The target is a bacterial anti-sigma factor antagonist.

Target sequence: MELITEKQSEVVVFKLKGRLDALTAPEFEQKCLKWLETGESRFAVDLGELEYISSAGIRSILLIAKRLKAQDGGLAFSRISGMVEKVFNIAGIYSLFPMCASLDEAAAQLKP

Starting nanobody, numbered sequentially along the chain: EVQLVESGGGLVQAGGSLRLSCVASGIDIYGDPLAWYRQPPGNERDWVATIWPDRTVYADSVKGRFTVSRDNAKNTLYLQMNSLEPEDTATYYCWDSHNHIWGQGTLVTVSS

The predicted pose of the binder on its target:
């Protein structure tokens, strides 16, 4: 999995490429925890190049979402499609998050 | 059979106003998050605004000048654009996140 992350204004952006599974979820979690330690609580995650997500990936997303909510923040996604979208729907979590066509839209949804 | 069709674009002088329409067919758009995007000549598609059942969110560049509304009887999304500036020149698209569809676009040209 390739992962790019940076702070853009009031929101931290993640761009994921490849697979989010038991092998790669720890890297995603570590990056999220590092941002949480600096006081960031609003994450926008672009899924446009993510090809696969496992149950381990879903659990990591839910863990991070819970941590962000505990700090009065949140999690939003952009460009979900294909098999990843199907997995979100099957897991019953698609409606829990803002689903956007761009990172700019996702970041705007997270602003108070 | 699901379609979004934008209309109302044209040539307008700076300071002027224009109302765009996005007519949906094959779906009921009442409950869907719907968005307006725009693509300036030679540039990427930029987010403009998103309407949810309970709120509307705008990009900073259009806030206070543009208003999104919905007419359920006509299954139509509107974009009211006021105080137009030359940088608002773009092809405007509507997007439905639930069905993952774009319209074909309508061109707005703002002359100085």
């Amino acid at each position: 999995m390739e992962l790019i992350t940076e702070k853009q204004s009031e929101v931290v952006v993640f761009k994921l490429k490849g697979r989010l599974d038991a092998l790669t979820a720890p890297e995603f979690e570590q990056k999220c925890l590092k941002w949480l330690e600096t006081g960031e609580s609003r994450f926008a995650v672009d899924l446009g190049e993510l090809e696969y997500i496992s149950s381990a990936g879903i659990r990591s997303i839910l863990l991070i979402a819970k941590r962000l909510k505990a700090q009065d923040g949140g999690l939003a996604f952009s460009r979900i499609s294909g098999m990843v979208e199907k997995v979100f729907n099957i897991a019953g979590i698609y409606s829990l998050f803002p689903m956007c066509a761009s990172l700019d839209e996702a970041a705007a949804q997270l602003k108070p | 059979e699901v379609q979004l069709v934008e209309s109302g674009g044209g040539l307008v002088q700076a300071g002027g106003s224009l109302r765009l329409s996005c007519v949906a067919s094959g779906i009921d758009i009442y409950g869907d998050p719907l968005a307006w995007y725009r693509q300036p000549p030679g540039n990427e598609r930029d987010w403009v605004a998103t309407i949810w059942p309970d709120r509307t969110v705008y990009a900073d560049s259009v806030k206070g000048r543009f208003t999104v509304s919905r007419d359920n009887a006509k299954n139509t999304l509107y974009l009211q654009m006021n105080s137009l500036e030359p940088e608002d020149t773009a092809t405007y698209y509507c997007w439905d996140s639930h069905n993952h569809i774009w319209g074909q676009g309508t061109l707005v040209t703002v002359s100085s």

Every structure and binding outcome here is a computational prediction rather than a measurement.

## Candidate 1: S97D

The binder's S97, in CDR3, only grazes target Y94 and M99. How does S97D compare with the starting design?

Result: It falls short in predicted affinity, so the start remains the running best. The model cannot place this candidate reliably. Aspartate may be awkward to fit, with its charge, beside these largely nonpolar neighbors.

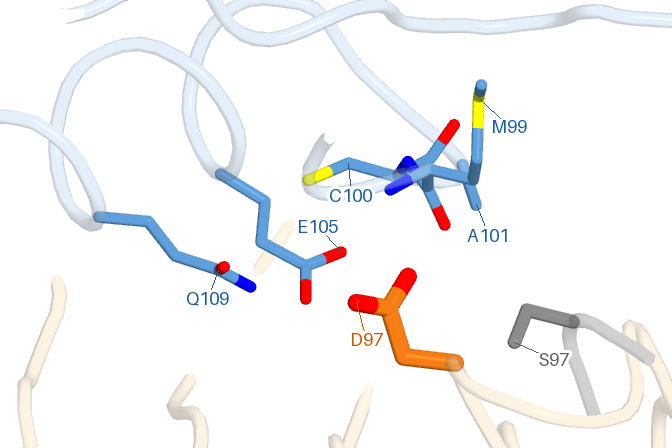
S97D near target M99, C100 and E105, with the old side chain in gray, the new one in orange and target residues in blue. These views use one predicted model apiece and draw its polar contacts as dashes; the text goes by what most predictions agree on, which may be fewer bonds.

## Candidate 2: H100F

In the binder's CDR3, H100 rests against target E85 and hydrogen-bonds to it. How does H100F rate as a replacement?

Result: Most likely harmful to predicted binding, with no dependable pose. Phenylalanine keeps a ring but cannot donate a side-chain hydrogen bond, which may matter beside a glutamate.

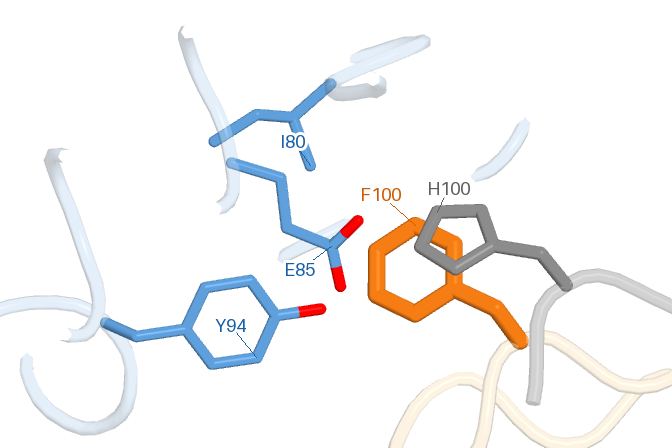
H100F beside target I80, E85 and Y94.

## Candidate 3: H98P

The binder's H98, also in CDR3, makes no lasting contact with the target. What does H98P do to binding?

Result: It boosts predicted binding and becomes the running best. The proline only brushes target Y94, but neighboring S97 gains a hydrogen bond to the backbone of target M99. Proline restricts backbone motion, so it may hold the loop in a useful shape.

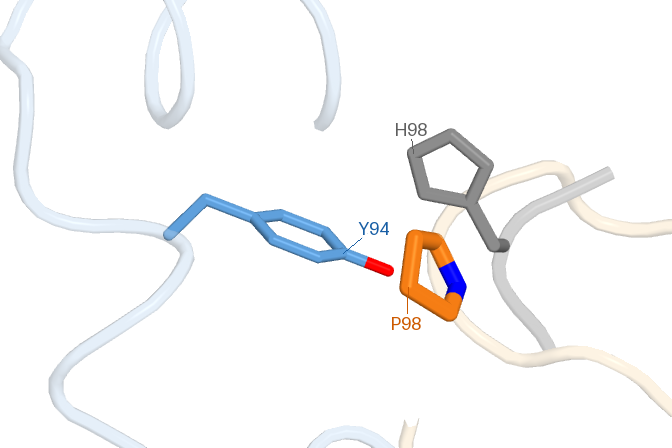
H98P beside target Y94.

## Candidate 4: T50V, W52F, S97A and H100Y

In CDR2, T50 hydrogen-bonds to target E105, while W52 lies against target P98 and Q109 and bonds to the latter. In CDR3, S97 bonds to target Y94 and M99, and H100 touches target I80 and bonds to E85. How does replacing all four compare with the running best?

Result: It falls far short in predicted affinity, and no convincing complex emerges. Three replacements remove a side-chain hydrogen-bonding group and the fourth adds bulk, but this candidate cannot separate their effects.

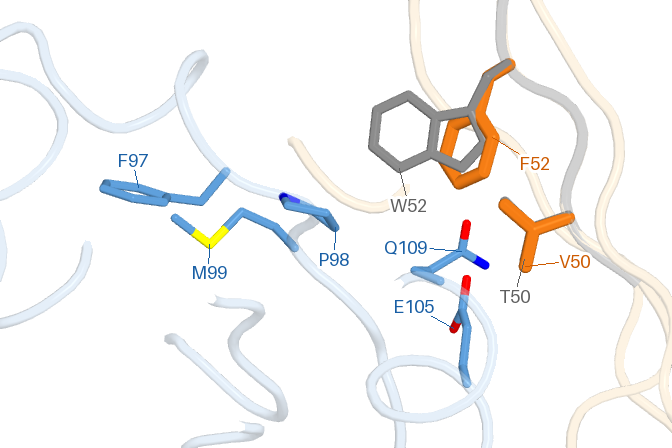
W52F and T50V, overlaid on the earlier design's pose, near target P98, E105 and Q109.

## Candidate 5: R55L and W95Y

The binder's R55, in CDR2, hydrogen-bonds to the backbone of target Q109. Its W95, in CDR3, lies across the target loop of M99, C100 and A101. How does this pair rate?

Result: Very harmful to predicted binding, leaving the pose uncertain. Leucine cannot make arginine's bond, and tyrosine offers less surface than tryptophan. Either or both could be responsible.

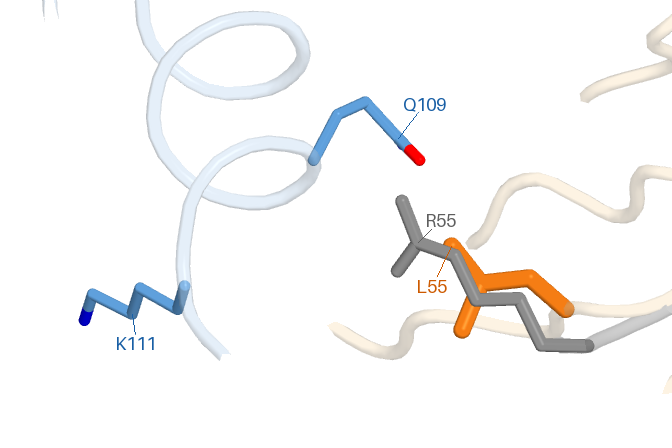
R55L, overlaid on the earlier design's pose, near target Q109 and K111.

## Candidate 6: H100Y

The binder's H100 touches target I80 and hydrogen-bonds to E85. What does H100Y do on its own?

Result: It sharply erodes predicted binding, and the model finds no trustworthy placement. Tyrosine can donate a hydrogen bond, yet it fails as phenylalanine does, suggesting that this site needs a compact side chain as well as a polar one.

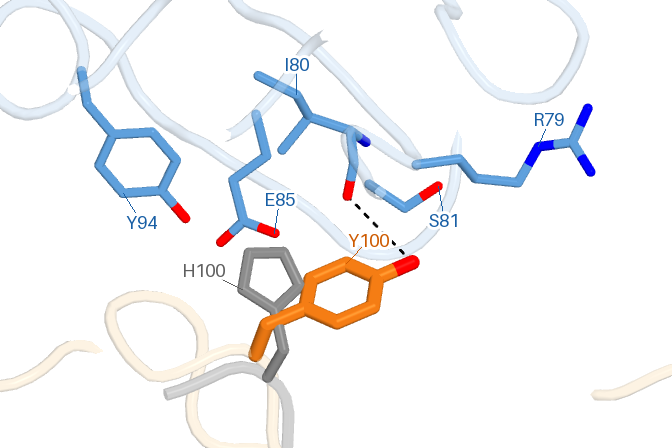
H100Y near target I80, E85 and Y94.

## Candidate 7: S97R

The binder's S97 bonds through its backbone to target Y94 and through its hydroxyl to the backbone of target M99. How does S97R compare with the running best?

Result: Predicted affinity is far lower, with no settled pose. Both charges have now fared badly here, probably because neither side chain fits where serine sits against the target's backbone.

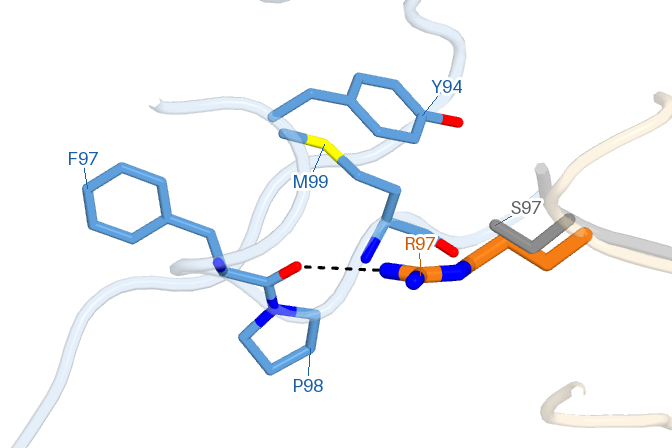
S97R near target Y94, F97, P98 and M99.

## Candidate 8: S97T

Threonine retains the hydroxyl that binder S97 offers to target M99 and adds a methyl group. How does S97T rate?

Result: Most likely harmful to predicted binding, again without a reliable pose. A hydroxyl alone is apparently not enough. The branch may crowd the site or shift the loop.

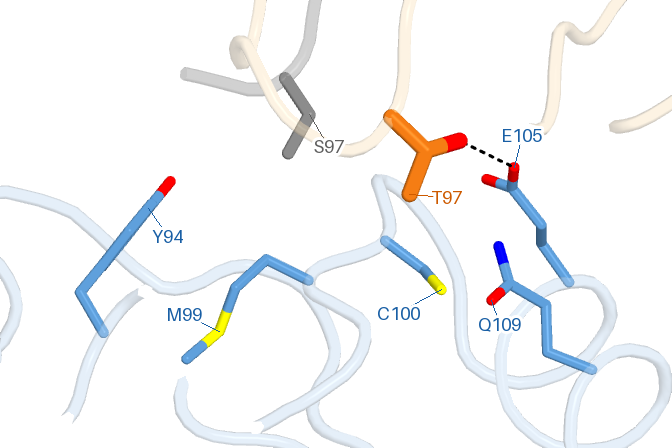
S97T near target Y94, M99 and C100.

## Candidate 9: P33M

The binder's P33, in CDR1, has no consistent target contact. How does P33M change binding?

Result: It strengthens predicted binding and joins H98P in the running best. Methionine reaches target C100, although W52 stops packing against target Q109 and R55 loses its bond there. The added reach of a flexible, nonpolar side chain plausibly outweighs those losses.

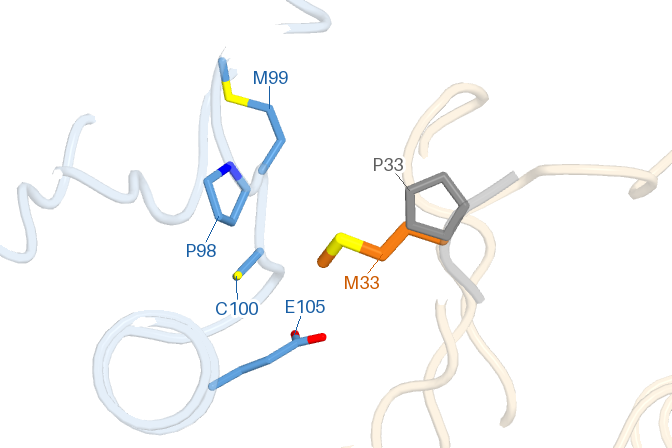
P33M near target P98, M99, C100 and E105.

## Candidate 10: T50S, R55L, V57H and S97T

In CDR2, T50 bonds to target E105 and touches Q109, R55 skims Q109, and V57 sits against target A108 and Q109. S97 has its bonds to target Y94 and M99. How do these four replacements compare with the running best?

Result: They fall far short in predicted affinity, and the binder's placement is unresolved. S97T is unfavorable alone and may contribute, but the others' roles are unknown.

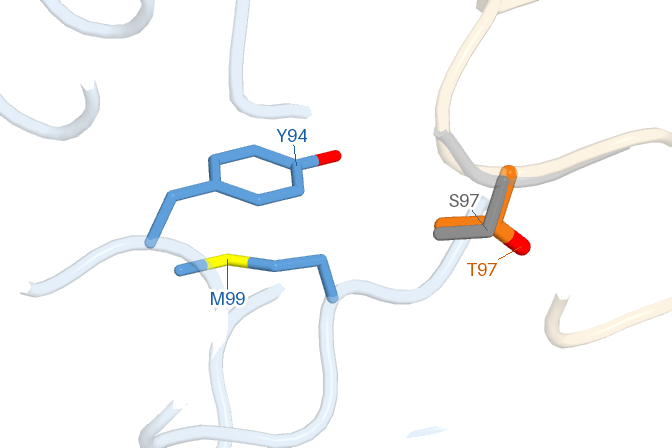
S97T, overlaid on the earlier design's pose, beside target Y94 and M99.

## Candidate 11: V57F

The binder's V57 nestles against A108 and Q109 on a target helix. How does V57F rate?

Result: Very harmful to predicted binding. Phenylalanine touches the same two residues, but its neighbors shift. Binder W47 gains packing with target D104, T50's packing moves from target Q109 to E105, and W52 loses its bond to Q109. The larger ring may push CDR2 out of position.

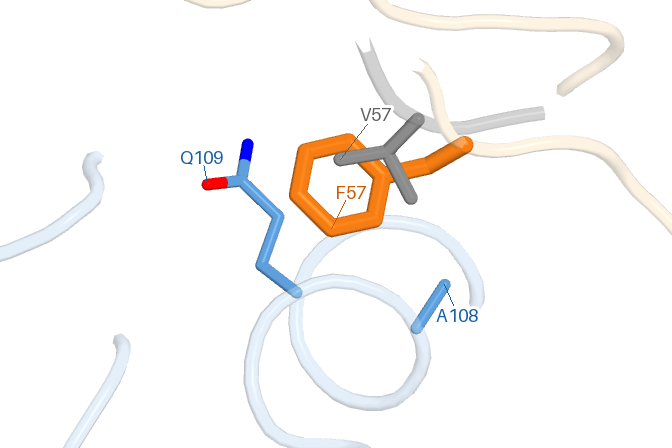
V57F against target A108 and Q109.

## Candidate 12: T50I

The binder's T50 hydrogen-bonds to target E105 and leans on Q109. What does T50I do to binding?

Result: It greatly weakens predicted binding, and no clear pose remains. Isoleucine keeps threonine's branching but lacks its hydroxyl, probably leaving the glutamate against a bulkier, oily neighbor.

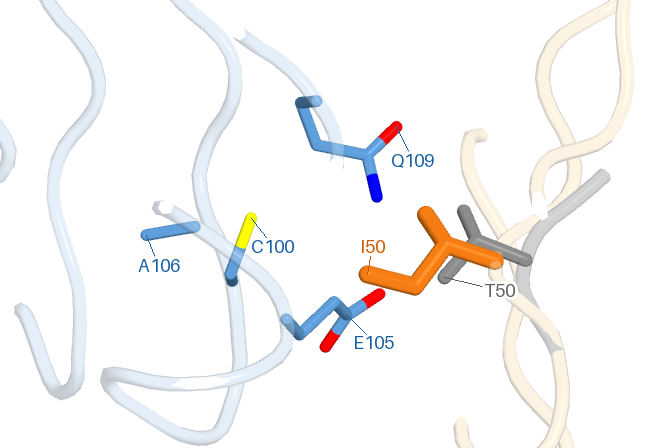
T50I, overlaid on the earlier design's pose, near target E105 and Q109.

## Candidate 13: T50Y

Tyrosine puts a hydroxyl on a long aromatic side chain where binder T50 meets target E105 and Q109. How does T50Y compare with the running best?

Result: It trails far behind in predicted affinity and cannot be placed with confidence. Together with T50I, this suggests that the site wants a hydroxyl close to the backbone and has little spare room.

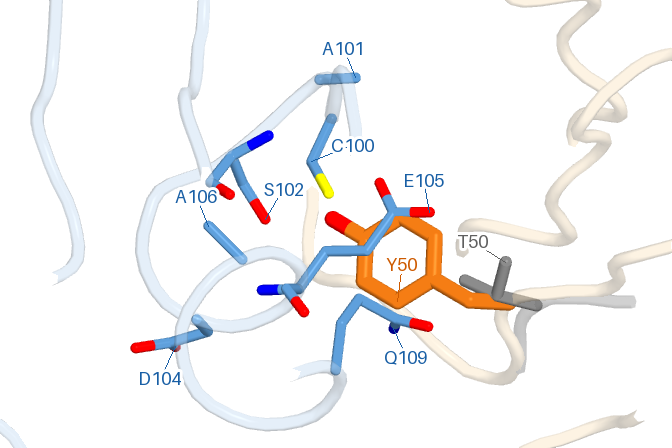
T50Y, overlaid on the earlier design's pose, near target A101, S102, E105 and Q109.

## Candidate 14: D32N and H100N

The binder's D32, in CDR1, has no regular target contact. H100 now packs against target I80 and E85 and bonds to E85, Y94 and the backbone of I80. How does this pair rate?

Result: Most likely beneficial to predicted binding, and both enter the running best. N32 stays clear of the target, and N100 keeps only the bond to I80, so the contacts do not explain the gain. A compact amide at 100 or the lost negative charge at 32 could be helping.

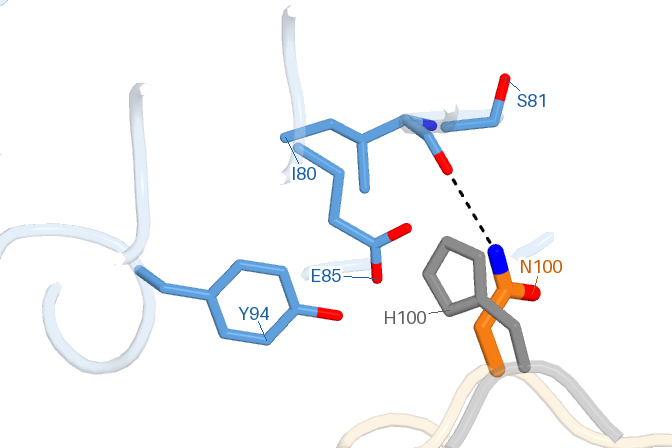
H100N near target I80, S81, E85 and Y94.

## Candidate 15: I29V

The binder's I29, in CDR1, makes no steady contact with the target. How does I29V change binding?

Result: It sharply erodes predicted binding, though valine makes no contact either. Binder W47 and W52 gain packing with target D104 and Q109 respectively, while T50 loses touch with Q109 and N100 loses its bond to target I80. The effect looks indirect, and its size is unexplained.

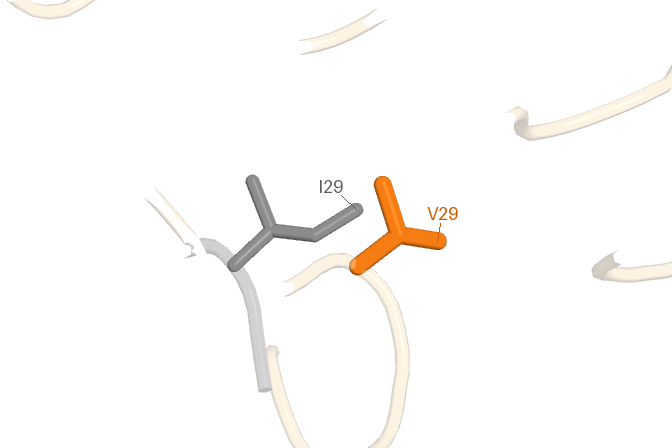
I29V, with no target residue close enough to be drawn.

## Candidate 16: P98L

The binder's P98 lightly touches target Y94. How does P98L compare with the running best?

Result: It falls far short in predicted affinity. Leucine touches Y94 just as lightly. Elsewhere, W47 and W52 gain packing, while T50 and V57 lose theirs with target Q109 and A108 respectively. Proline now beats both histidine and leucine, which points to a role in shaping the loop.

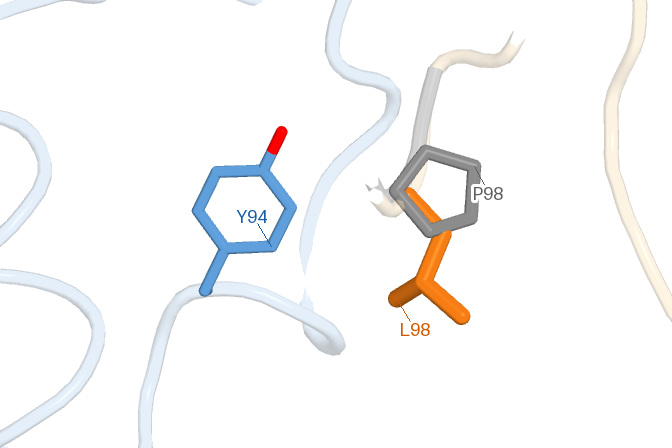
P98L beside target Y94.

## Candidate 17: W95V

The binder's W95 covers target M99, C100 and A101. How does W95V rate?

Result: Most likely harmful to predicted binding. Valine makes no lasting contact, and CDR3 rearranges. S97 trades its usual bonds for contacts with target C100 and E105, binder P98 takes over the bond to target Y94, and N100 lets go of target I80. Tryptophan's broad ring probably both covers the target loop and steadies CDR3.

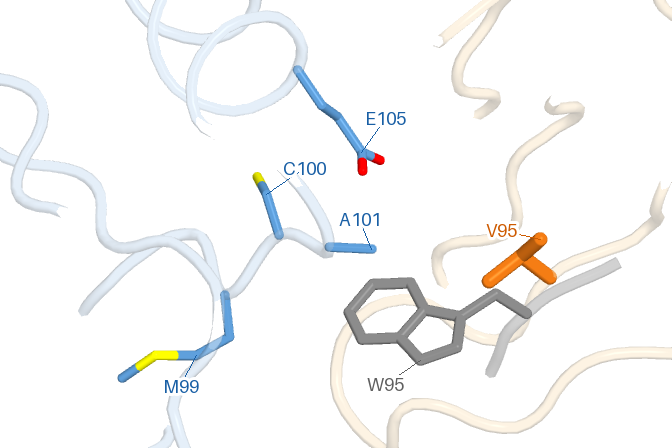
W95V near target M99, C100 and A101.

## Candidate 18: A35H, T50K, P98N and N100D

The binder's A35, in CDR1, grazes target E105, to which T50 bonds while touching Q109. Binder P98 brushes target Y94, and N100 bonds to the backbone of target I80. What do these four replacements do to binding?

Result: They greatly weaken predicted binding and yield no credible pose. Lysine could complement E105 but may be too long, aspartate could repel target E85, and proline's rigidity is gone. No single cause can be picked out.

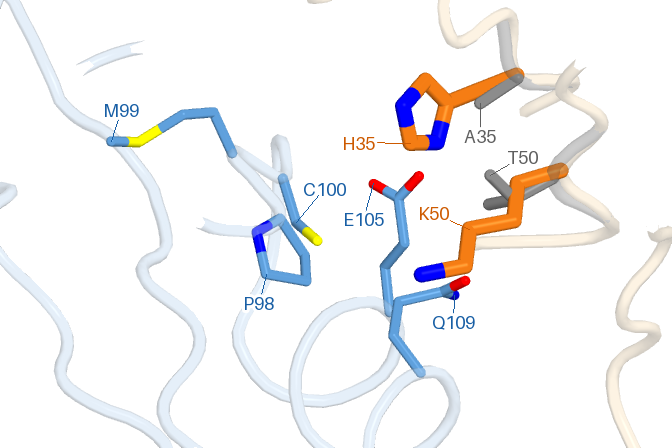
T50K and A35H, overlaid on the earlier design's pose, near target C100, E105 and Q109.

## Candidate 19: I29V, L34M, W52K and P53G

The binder's I29 and L34 in CDR1, and P53 in CDR2, have no persistent target contacts. W52 lies against target P98 and bonds to Q109. How does this set compare with the running best?

Result: It outperforms the running best in predicted affinity, and all four are kept. None of the new residues holds a contact, but N100 gains a bond to target E85 and W47 packs against target D104, while T50 loses touch with Q109. The loops may be settling differently, though no one replacement can take the credit. I29V is strongly unfavorable alone, so its surroundings seem to matter.

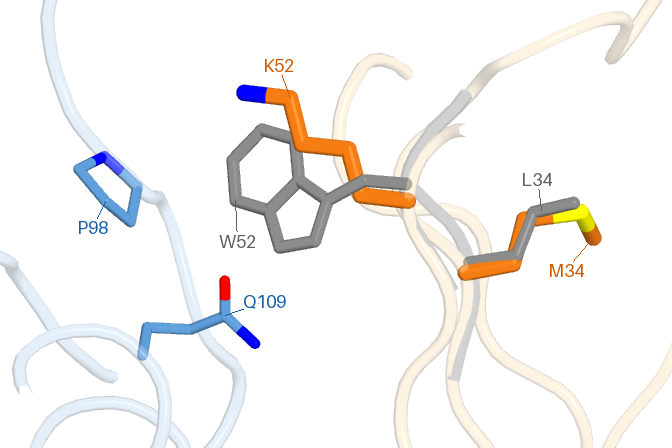
W52K and L34M near target P98 and Q109.

## The final design

Candidate 19 is the best overall, with a confidently modelled interface and far better predicted binding than the start. It carries I29V, D32N, P33M, L34M, W52K, P53G, H98P and H100N.

Final sequence: EVQLVESGGGLVQAGGSLRLSCVASGIDVYGNMMAWYRQPPGNERDWVATIKGDRTVYADSVKGRFTVSRDNAKNTLYLQMNSLEPEDTATYYCWDSPNNIWGQGTLVTVSS

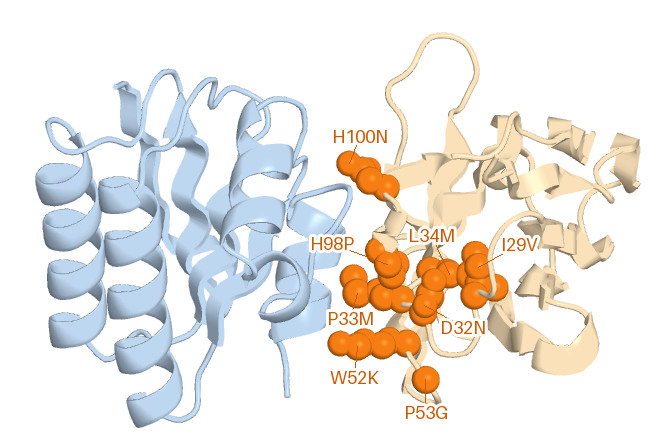
The whole final complex, with the target in pale blue, the binder in pale orange and side chains that differ from the start as orange spheres.

## What this target wants

Along the target helix from D104 to Q109, the predictions favor a short hydroxyl-bearing side chain at binder position 50 to meet E105, and a modest one such as valine at 57. Methionine supplies nonpolar reach at 33 and ends up against target Q109, while R55 bonds to the backbone of target Q109 and K111. The framework contributes through Y37 at target A101, S102 and E105, W47 along the helix, and W102 on target A101, though no candidate tests these three.

In CDR3, the predictions favor a broad tryptophan at 95 over target M99 to A101, serine at 97 to bond with target Y94 and M99, and proline at 98. Position 100 suits a compact polar residue, asparagine or histidine, facing target I80 and E85.

They disfavor extra bulk at binder positions 50 and 57, charge or branching at 97, phenylalanine or tyrosine at 100, shrinking W95 and giving up the proline at 98. Residues that never touch the target can also shift predicted binding, so replacements there are best judged in the combination that will be used.